Nanobody variants against a flavodoxin-like domain-containing protein from Candidatus Kryptonia

Target sequence: MKILLAYFSFTGNTEKVSKLILKCLQESGINCDIFKIEPILKLKYLPWLFLSFIPGLPFPVKNLKLLNLGNYDAIILGSPKWSLSCPPVTYFIRFLKSERLKAKSSLRIFLFITYGGFGEDSYIQKLKKNLEECGFNVPIASKFKRSEIKDGKAIEGINKFCSEILLSLSPSHPNISKS

Starting nanobody, numbered sequentially along the chain: DVQLVESGGGLVQAGGSLRVSCAASGRTFSIAVMGWFRQAPGKEREFVAAIFWGDGSKYYADSVKGRFTISRDSAKNTVYLQMNSLKPEDTAVYYCAAKRKGRLGPFWRPSLYDYWGQGTQVTVSS

Co-folded model of the target and the binder:
């Protein structure tokens, strides 16, 4: 079982969630390869804000040639929610689409976002739909509020997300179904 | 800390129904997940059902799904397990368990639960 944990983080919240997911999976005997989505240029807040209002705008990401999707049974993809898009994540999703035929037919993508404002339900559904239209199976998509990440209240939601990932992957676990 | 008290066990005929309850007291703010486990003689304790306290998400072992329903009464800090269409295979001691906030790991593992009740016997006769 090989899992890729890929995330983009600007203010640290998505990274914090990613680290907790990694710890949860490690305590269950599962290790992930980690890919930090890094834009080729380090932009400040205002340029990113402006670009985030352009729907579907990609921004180039470093080191994509290091990824071979054929190696993975699953991808966990983490993104902050920005206005209309997160350009480095848009670029990464386009990379996944371009490499779809190299991926296992059984590959699953587990999606999460971190958010501060409103519109998170629509935003994550659009990301999920985009991935599904690229031919990927996205069985679980979760949202974590930034204030709850900072004060520790998100831990139980993160644990639920991690547990549902483990249930979706067929390692040694009891036969359990969500109601 | 947290104290858990089960009630409602008993003897029932196959095809019948039974409802068990678990009342939580003490530091109940610290509870993240409430679960039901069962142990038949000579077997390991096994997961039956769980409910997440925050959002009410419910999970069931496949062996009981469609027959058992977990529910809660937040005002009374009480969790229920409605068991319908009971089979002799459901005969076991049923334990209520509570997992604290902040514990990472899969909710179906008994070792992640910090508090346990004494158990209530459920016997299903053929």
């Amino acid at each position: 079982m090989k899992i890729l944990l890929a995330y983009f983080s600007f203010t640290g919240n998505t990274e914090k969630v990613s680290k907790l997911i990694l710890k949860c999976l490690q305590e269950s005997g599962i290790n992930c390869d980690i890919f930090k989505i890094e834009p080729i240029l380090k932009l400040k807040y205002l340029p990113w804000l402006f670009l985030s209002f352009i729907p579907g705008l990609p921004f180039p990401v470093k080191n994509l040639k290091l990824l071979n999707l054929g190696n993975y049974d699953a991808i966990i993809l983490g993104s902050p929610k920005w206005s209309l898009s997160c350009p480095p994540v848009t670029y990464f999703i386009r990379f996944l689409k371009s490499e779809r035929l190299k991926a296992k037919s059984s590959l699953r993508i587990f999606l999460f976002i971190t958010y501060g404002g409103f519109g998170e339900d629509s935003y994550i559904q659009k990301l999920k739909k985009n991935l599904e239209e690229c031919g990927f199976n996205v069985p679980i998509a979760s949202k974590f509020k930034r204030s709850e990440i900072k004060d520790g209240k998100a831990i139980e939601g993160i644990n639920k997300f991690c547990s549902e990932i483990l249930l979706s992957l067929s390692p040694s676990h009891p036969n359990i179904s969500k109601s | 800390d947290v104290q858990l008290v089960e009630s409602g066990g008993g003897l029932v005929q196959a095809g019948g129904s039974l409802r068990v309850s678990c009342a939580a007291s003490g530091r109940t703010f610290s509870i993240a997940v409430m679960g039901w486990f069962r142990q038949a003689p000579g077997k390991e304790r096994e997961f039956v059902a769980a409910i997440f306290w925050g959002d009410g998400s419910k999970y069931y072992a496949d062996s009981v799904k469609g027959r058992f329903t977990i529910s809660r009464d937040s005002a009374k800090n009480t969790v229920y397990l409605q068991m319908n269409s009971l089979k002799p295979e459901d005969t076991a001691v049923y334990y209520c368990a509570a997992k604290r906030k902040g514990r990472l790991g899969p909710f179906w593992r008994p070792s992640l639960y910090d508090y346990w009740g004494q158990g209530t016997q459920v016997t299903v006769s053929s």

All structures and outcomes here were computed rather than measured, and real binding may differ.

The first variant was Y59S, in the binder's CDR2, where Tyr59 hydrogen-bonded to target Glu164 and lay against Lys178. It was a poorer predicted binder than the start. No reliable pose emerged, but serine was probably too short to replace the ring and its hydroxyl.

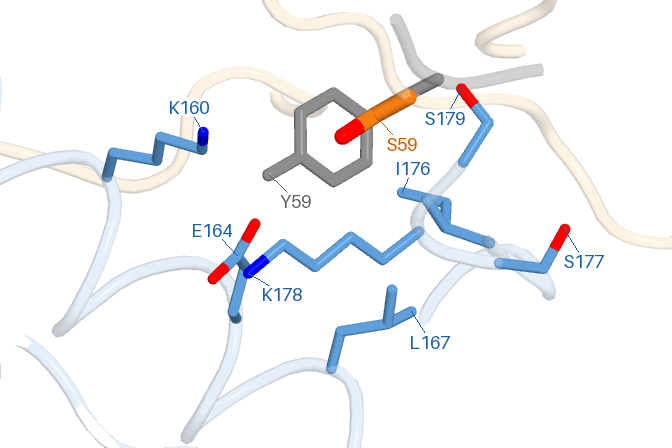
Y59S near target Glu164 and Lys178, with the old side chain gray, the new one orange and target residues blue. In every panel, a dashed line is a polar contact in that particular model; the description keeps to bonds found in a majority of the models.

D55E/R103N/L104Y/G105T changed binder Asp55, which formed a salt bridge with target Lys160, and three CDR3 residues. Arg103 grazed the target, Leu104 met its Lys23, and the Gly105 backbone bonded to its Asn159. The variant was expected to be a much weaker binder. Its placement was uncertain, and no single swap could be blamed.

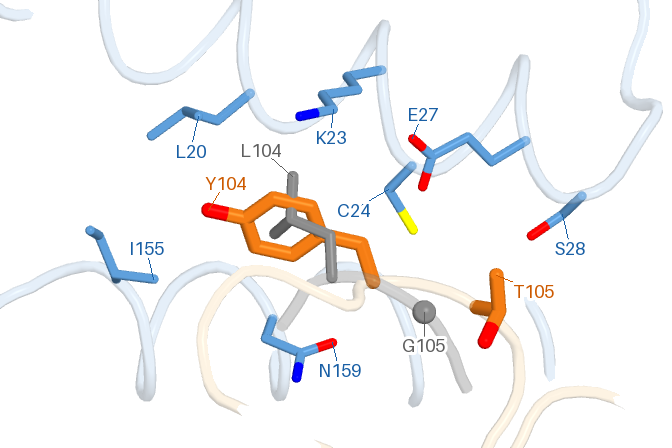
L104Y/G105T near target Lys23 and Asn159.

V33S/Y59S/R103L combined the Tyr59 swap with changes to binder Val33 and Arg103, both at the fringe of target Glu156. This was a far poorer predicted binder, with no dependable pose. Since Y59S alone cost less, the other swaps probably added to the loss.

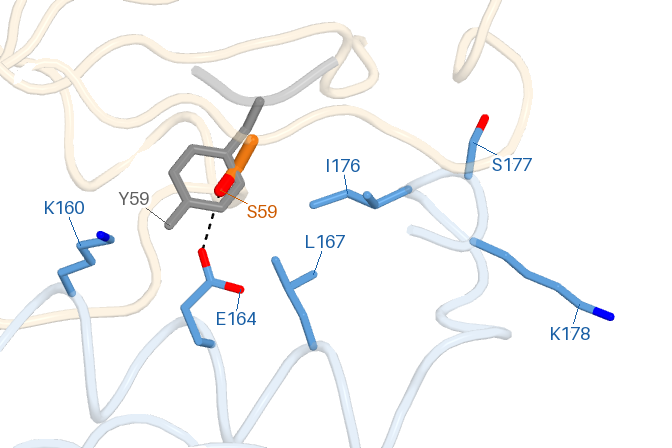
Y59S near target Glu164, Ile176 and Lys178.

W108F altered CDR3's Trp108, which rested on target Ser163, Leu166, Leu167, His173, Pro174 and Ile176. Expected to be a much stronger binder, it became the running best. Phe108 gave up His173 and Pro174 but kept the rest, while binder Arg103 gained a backbone hydrogen bond to target Asn159 and binder Leu104 reached target Leu20. The smaller ring may have let the loop settle against the helices.

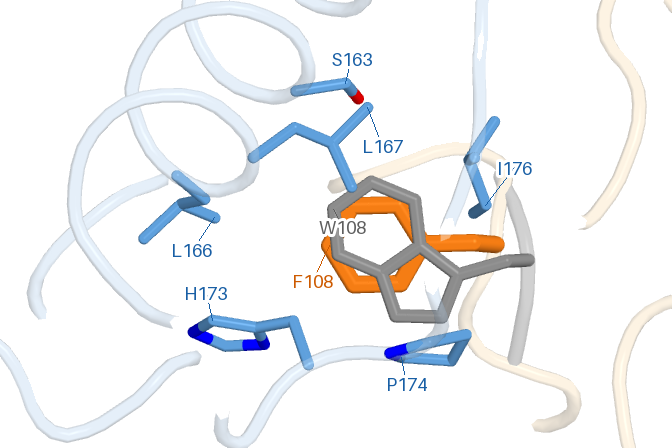
W108F among target Leu166, Leu167, His173 and Ile176.

K101R/L104Y/G105L/F108W restored the tryptophan and changed binder Lys101, which skimmed target Glu156, Leu104, which lay on target Leu20, Lys23 and Cys24, and Gly105, bonded to target Asn159. The result was a far poorer predicted binder than the running best. It could not be placed reliably, though undoing W108F and crowding position 105 were plausible causes.

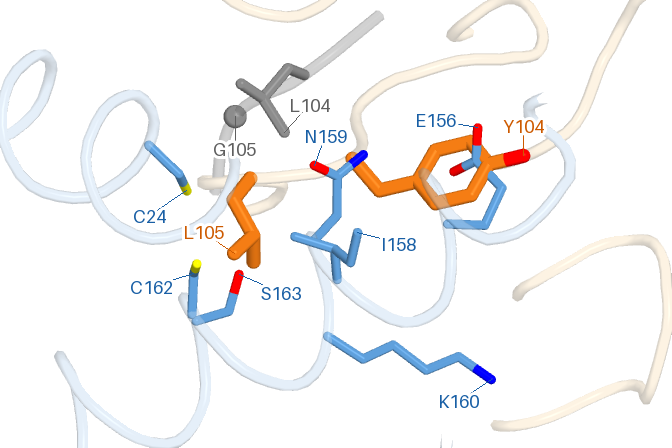
L104Y/G105L laid onto the earlier design's pose, near target Cys24, Ile158 and Asn159.

G105S changed only the binder glycine whose backbone bonded to target Asn159. It was expected to be a much weaker binder. Ser105 kept that bond, but binder Arg103 lost its own to the same residue. The loop may need glycine's small size or unusual backbone freedom here.

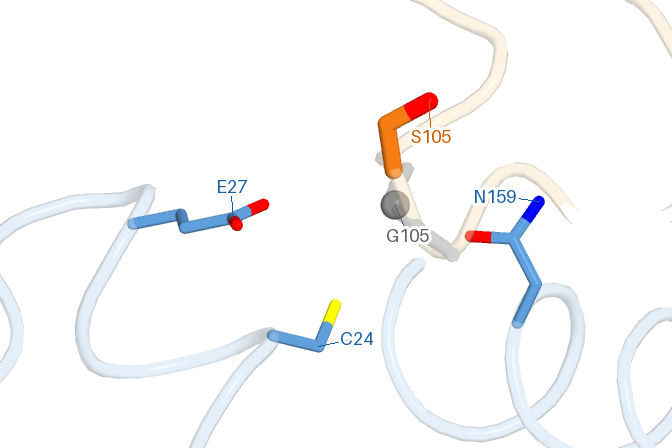
G105S near target Cys24, Glu27 and Asn159.

S57D replaced a CDR2 serine that hydrogen-bonded to target Lys160. Predicted binding was about the same, and the swap was not kept. Asp57 formed salt bridges with target Lys160 and Lys178, perhaps gaining little because exposed charges are already well solvated by water.

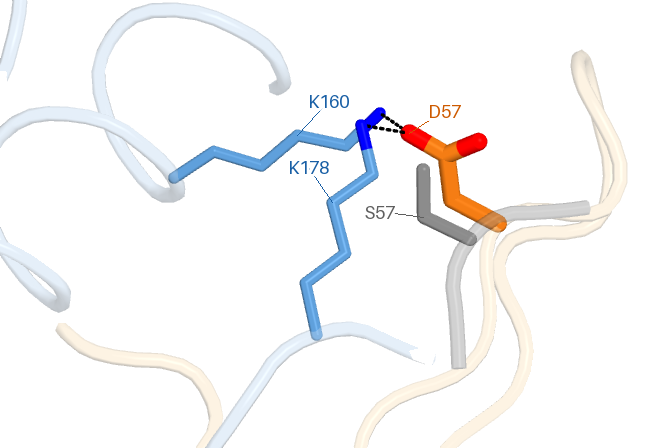
S57D with target Lys160 and Lys178.

In F52Y/Y59E/R100T, the original binder residues were Phe52 against target Lys160, Tyr59 bonded to target Glu164, and Arg100 just brushing target Glu156. This made a poorer predicted binder. Tyr52 kept its contact, but Glu59 sat near the likewise negative Glu164, and the pose shifted, losing backbone bonds to target Ser177 and Ser179. Charge repulsion was a likely contributor.

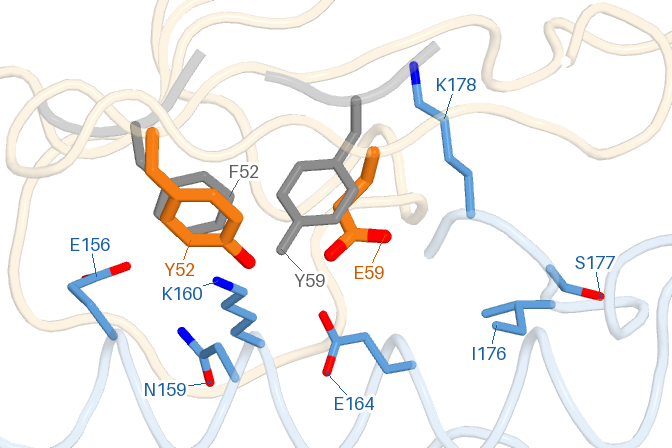
F52Y/Y59E near target Lys160 and Glu164.

F52E/G102V/G105S/F108L replaced two binder rings, lying on target Lys160 and the Leu166 patch, and two glycines bonded to target Glu156 and Asn159. A much weaker binder was expected. No trustworthy pose explained why, although G105S had already been costly alone.

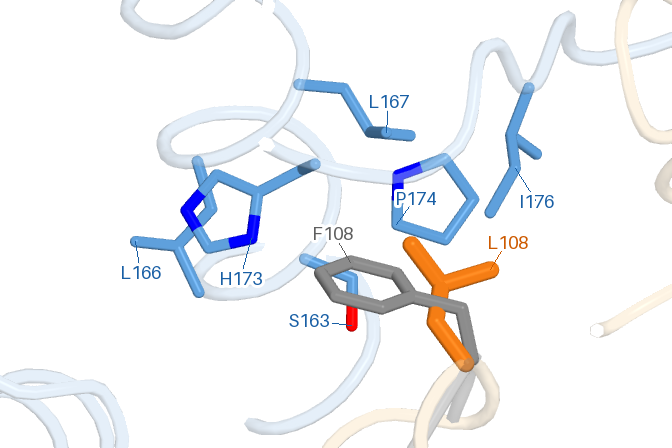
F108L laid onto the earlier design's pose, near target Leu166, Leu167 and Ile176.

S57A/L104H/F107L removed the binder hydroxyl bonded to target Lys160, the leucine on target Leu20, Lys23 and Cys24, and the ring against target Ser163 and Ile176. It was a far poorer predicted binder. The new contacts were uncertain, but disturbing three contact points at once may have been too much.

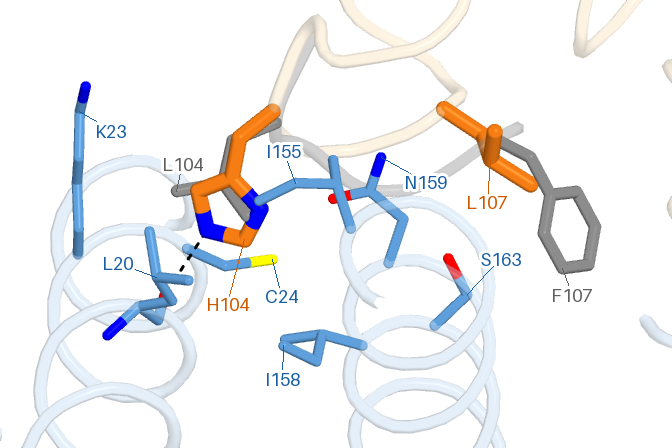
L104H/F107L near target Leu20, Cys24 and Ser163.

S57D/K101R/L104I/R109L revisited binder Ser57, Lys101 and Leu104, beside target Lys160, Glu156 and Leu20 respectively, and changed Arg109, which scarcely reached target Ser28. It was a better predicted binder and became the running best. Ile104 kept leucine's contacts and added target Ile155 and Ile158, Leu109 met target Glu27, and Asp57 made both salt bridges again. As S57D alone had been neutral, fuller hydrophobic packing was a plausible reason, though no variant isolated it.

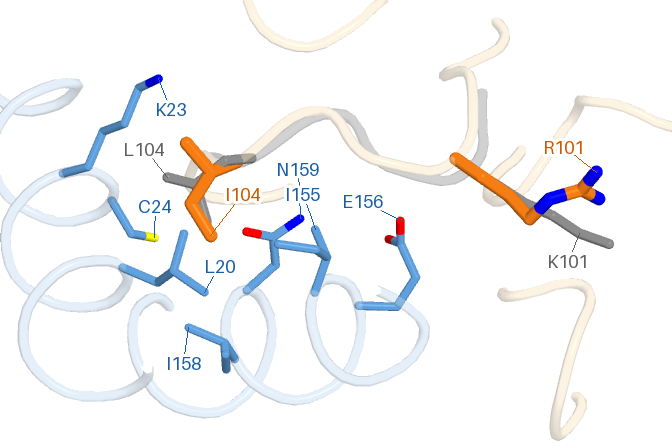
K101R/L104I near target Leu20, Ile155, Glu156 and Ile158.

L112V changed a CDR3 leucine with no consistent target contact. The variant was a comparable predicted binder and was not carried forward. Val112 touched target Glu27 while binder Ile104 lost target Ile155 and Ile158, so gains and losses may have cancelled.

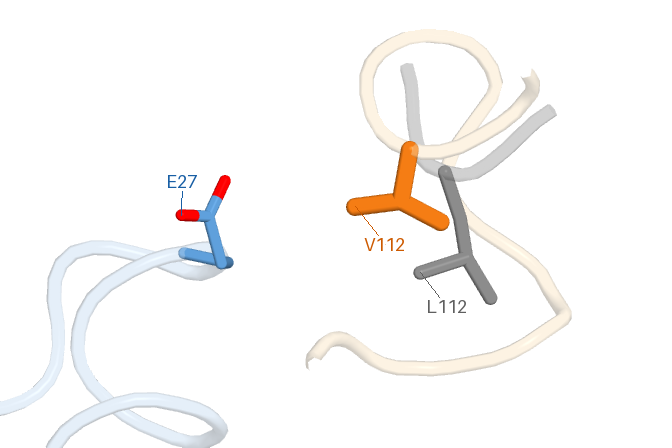
L112V beside target Glu27.

I104H replaced the binder isoleucine lodged among target Leu20, Lys23, Cys24, Ile155 and Ile158. This was expected to be a far weaker binder. His104 hydrogen-bonded to the Leu20 backbone but lost both target isoleucines, suggesting that a polar bond could not repay the hydrophobic packing.

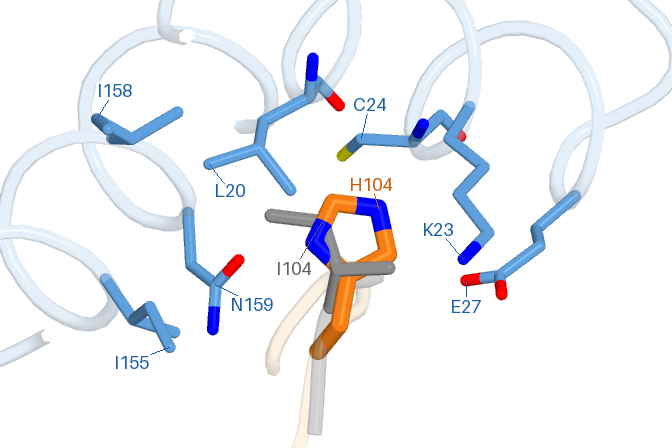
I104H among target Leu20, Lys23, Ile155 and Ile158.

P106S removed a CDR3 proline that sat against target Cys24, Glu27 and Leu166. A poorer predicted binder resulted. Ser106 traded those contacts for a hydrogen bond to target Ser28, and probably also left the loop less rigid.

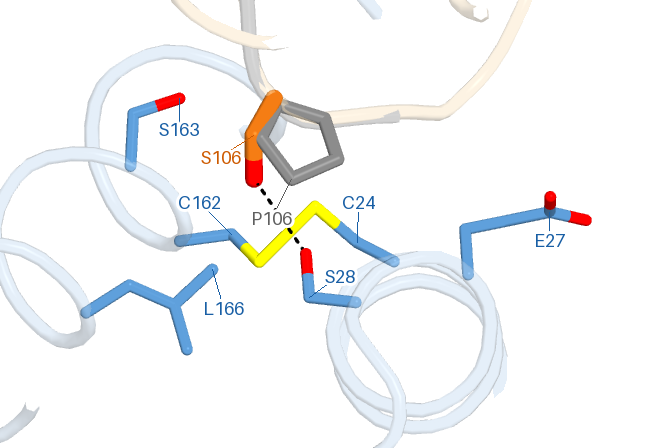
P106S near target Cys24, Glu27, Ser28 and Leu166.

K58N/F108I/S111R changed binder Lys58, whose backbone paired with target Ser179, Phe108, on the patch around target Leu166, and Ser111, which had no regular partner. The variant was expected to be a stronger binder and became the running best. Arg111 made a salt bridge to target Glu27 and a hydrogen bond to its backbone, Ile108 kept only target Leu166 and Leu167, and Asn58 made no lasting contact. The new charge pair or the more compact residue at 108 may have outweighed the contacts lost on the target's tail.

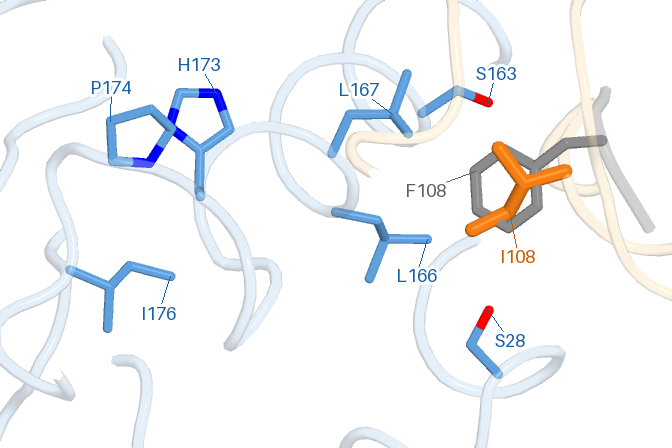
F108I near target Leu166, Leu167, His173 and Ile176.

I104N/G105H/L109E altered binder Ile104, between the target helices, Gly105, bonded to target Asn159, and Leu109, against target Glu27. It was a much poorer predicted binder, without a credible pose. Polarity at 104, bulk at 105 and an acid facing Glu27 could each have contributed.

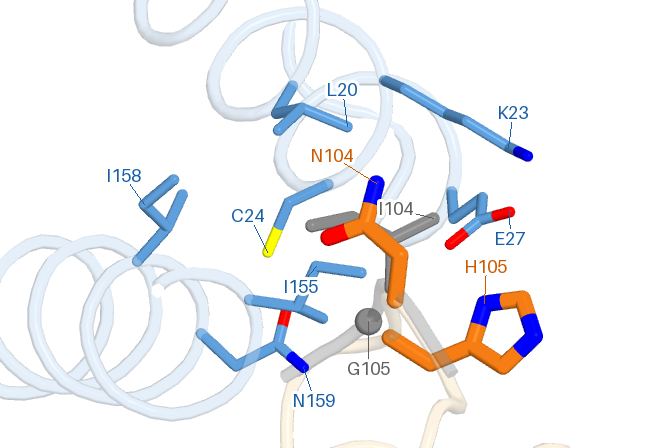
I104N/G105H near target Leu20, Ile158 and Asn159.

Y59R/I104R/F107Y changed binder Tyr59, on target Glu164 and Leu167, Ile104, between the helices, and Phe107, on target Ser163 and Leu167. It was expected to be a much weaker binder. Arg59 formed a salt bridge with Glu164 but approached target Lys160, and Arg104 lay near target Lys23 with much of its packing gone. Tyr107 kept the old contacts, so repulsion and lost packing at the arginines seemed the likelier causes.

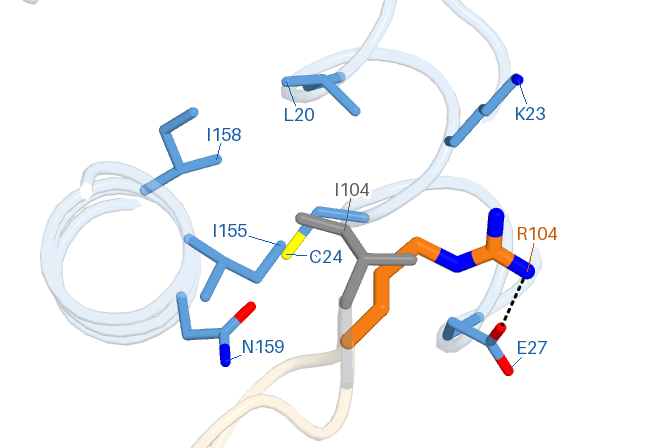
I104R among target Leu20, Lys23, Ile155 and Ile158.

The best design overall, a far better predicted binder than the start, carried S57D/K58N/K101R/L104I/W108I/R109L/S111R: DVQLVESGGGLVQAGGSLRVSCAASGRTFSIAVMGWFRQAPGKEREFVAAIFWGDGDNYYADSVKGRFTISRDSAKNTVYLQMNSLKPEDTAVYYCAAKRRGRIGPFILPRLYDYWGQGTQVTVSS

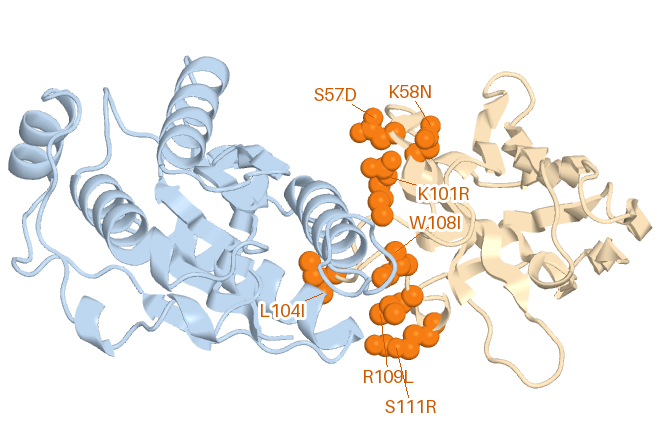
The final complex, with the target pale blue, the binder pale orange and side chains that differ from the start as orange spheres.

The predictions favored a compact, hydrophobic CDR3 against the target's helices. That meant isoleucine at binder position 104, spanning target Leu20, Cys24, Ile155 and Ile158, then Gly105, with its backbone bonded to target Asn159, and Pro106 against target Cys24 and Leu166. Binder Phe107, never changed alone, covered target Ser163 and Leu167. Position 108 did best with a hydrophobic residue smaller than tryptophan: phenylalanine helped alone, and isoleucine came in an improved combination.

Around this core, the favored design matched the target's charges, with binder Asp55 and Asp57 at target Lys160, binder Tyr59 at target Glu164, and binder Arg111 and Leu109 at target Glu27, though those last two were only supported in combinations. The predictions argued against polar or charged residues at 104, any side chain at 105, serine at 59 or 106, and probably either charge at 59, which lay close to both an acid and a base on the target.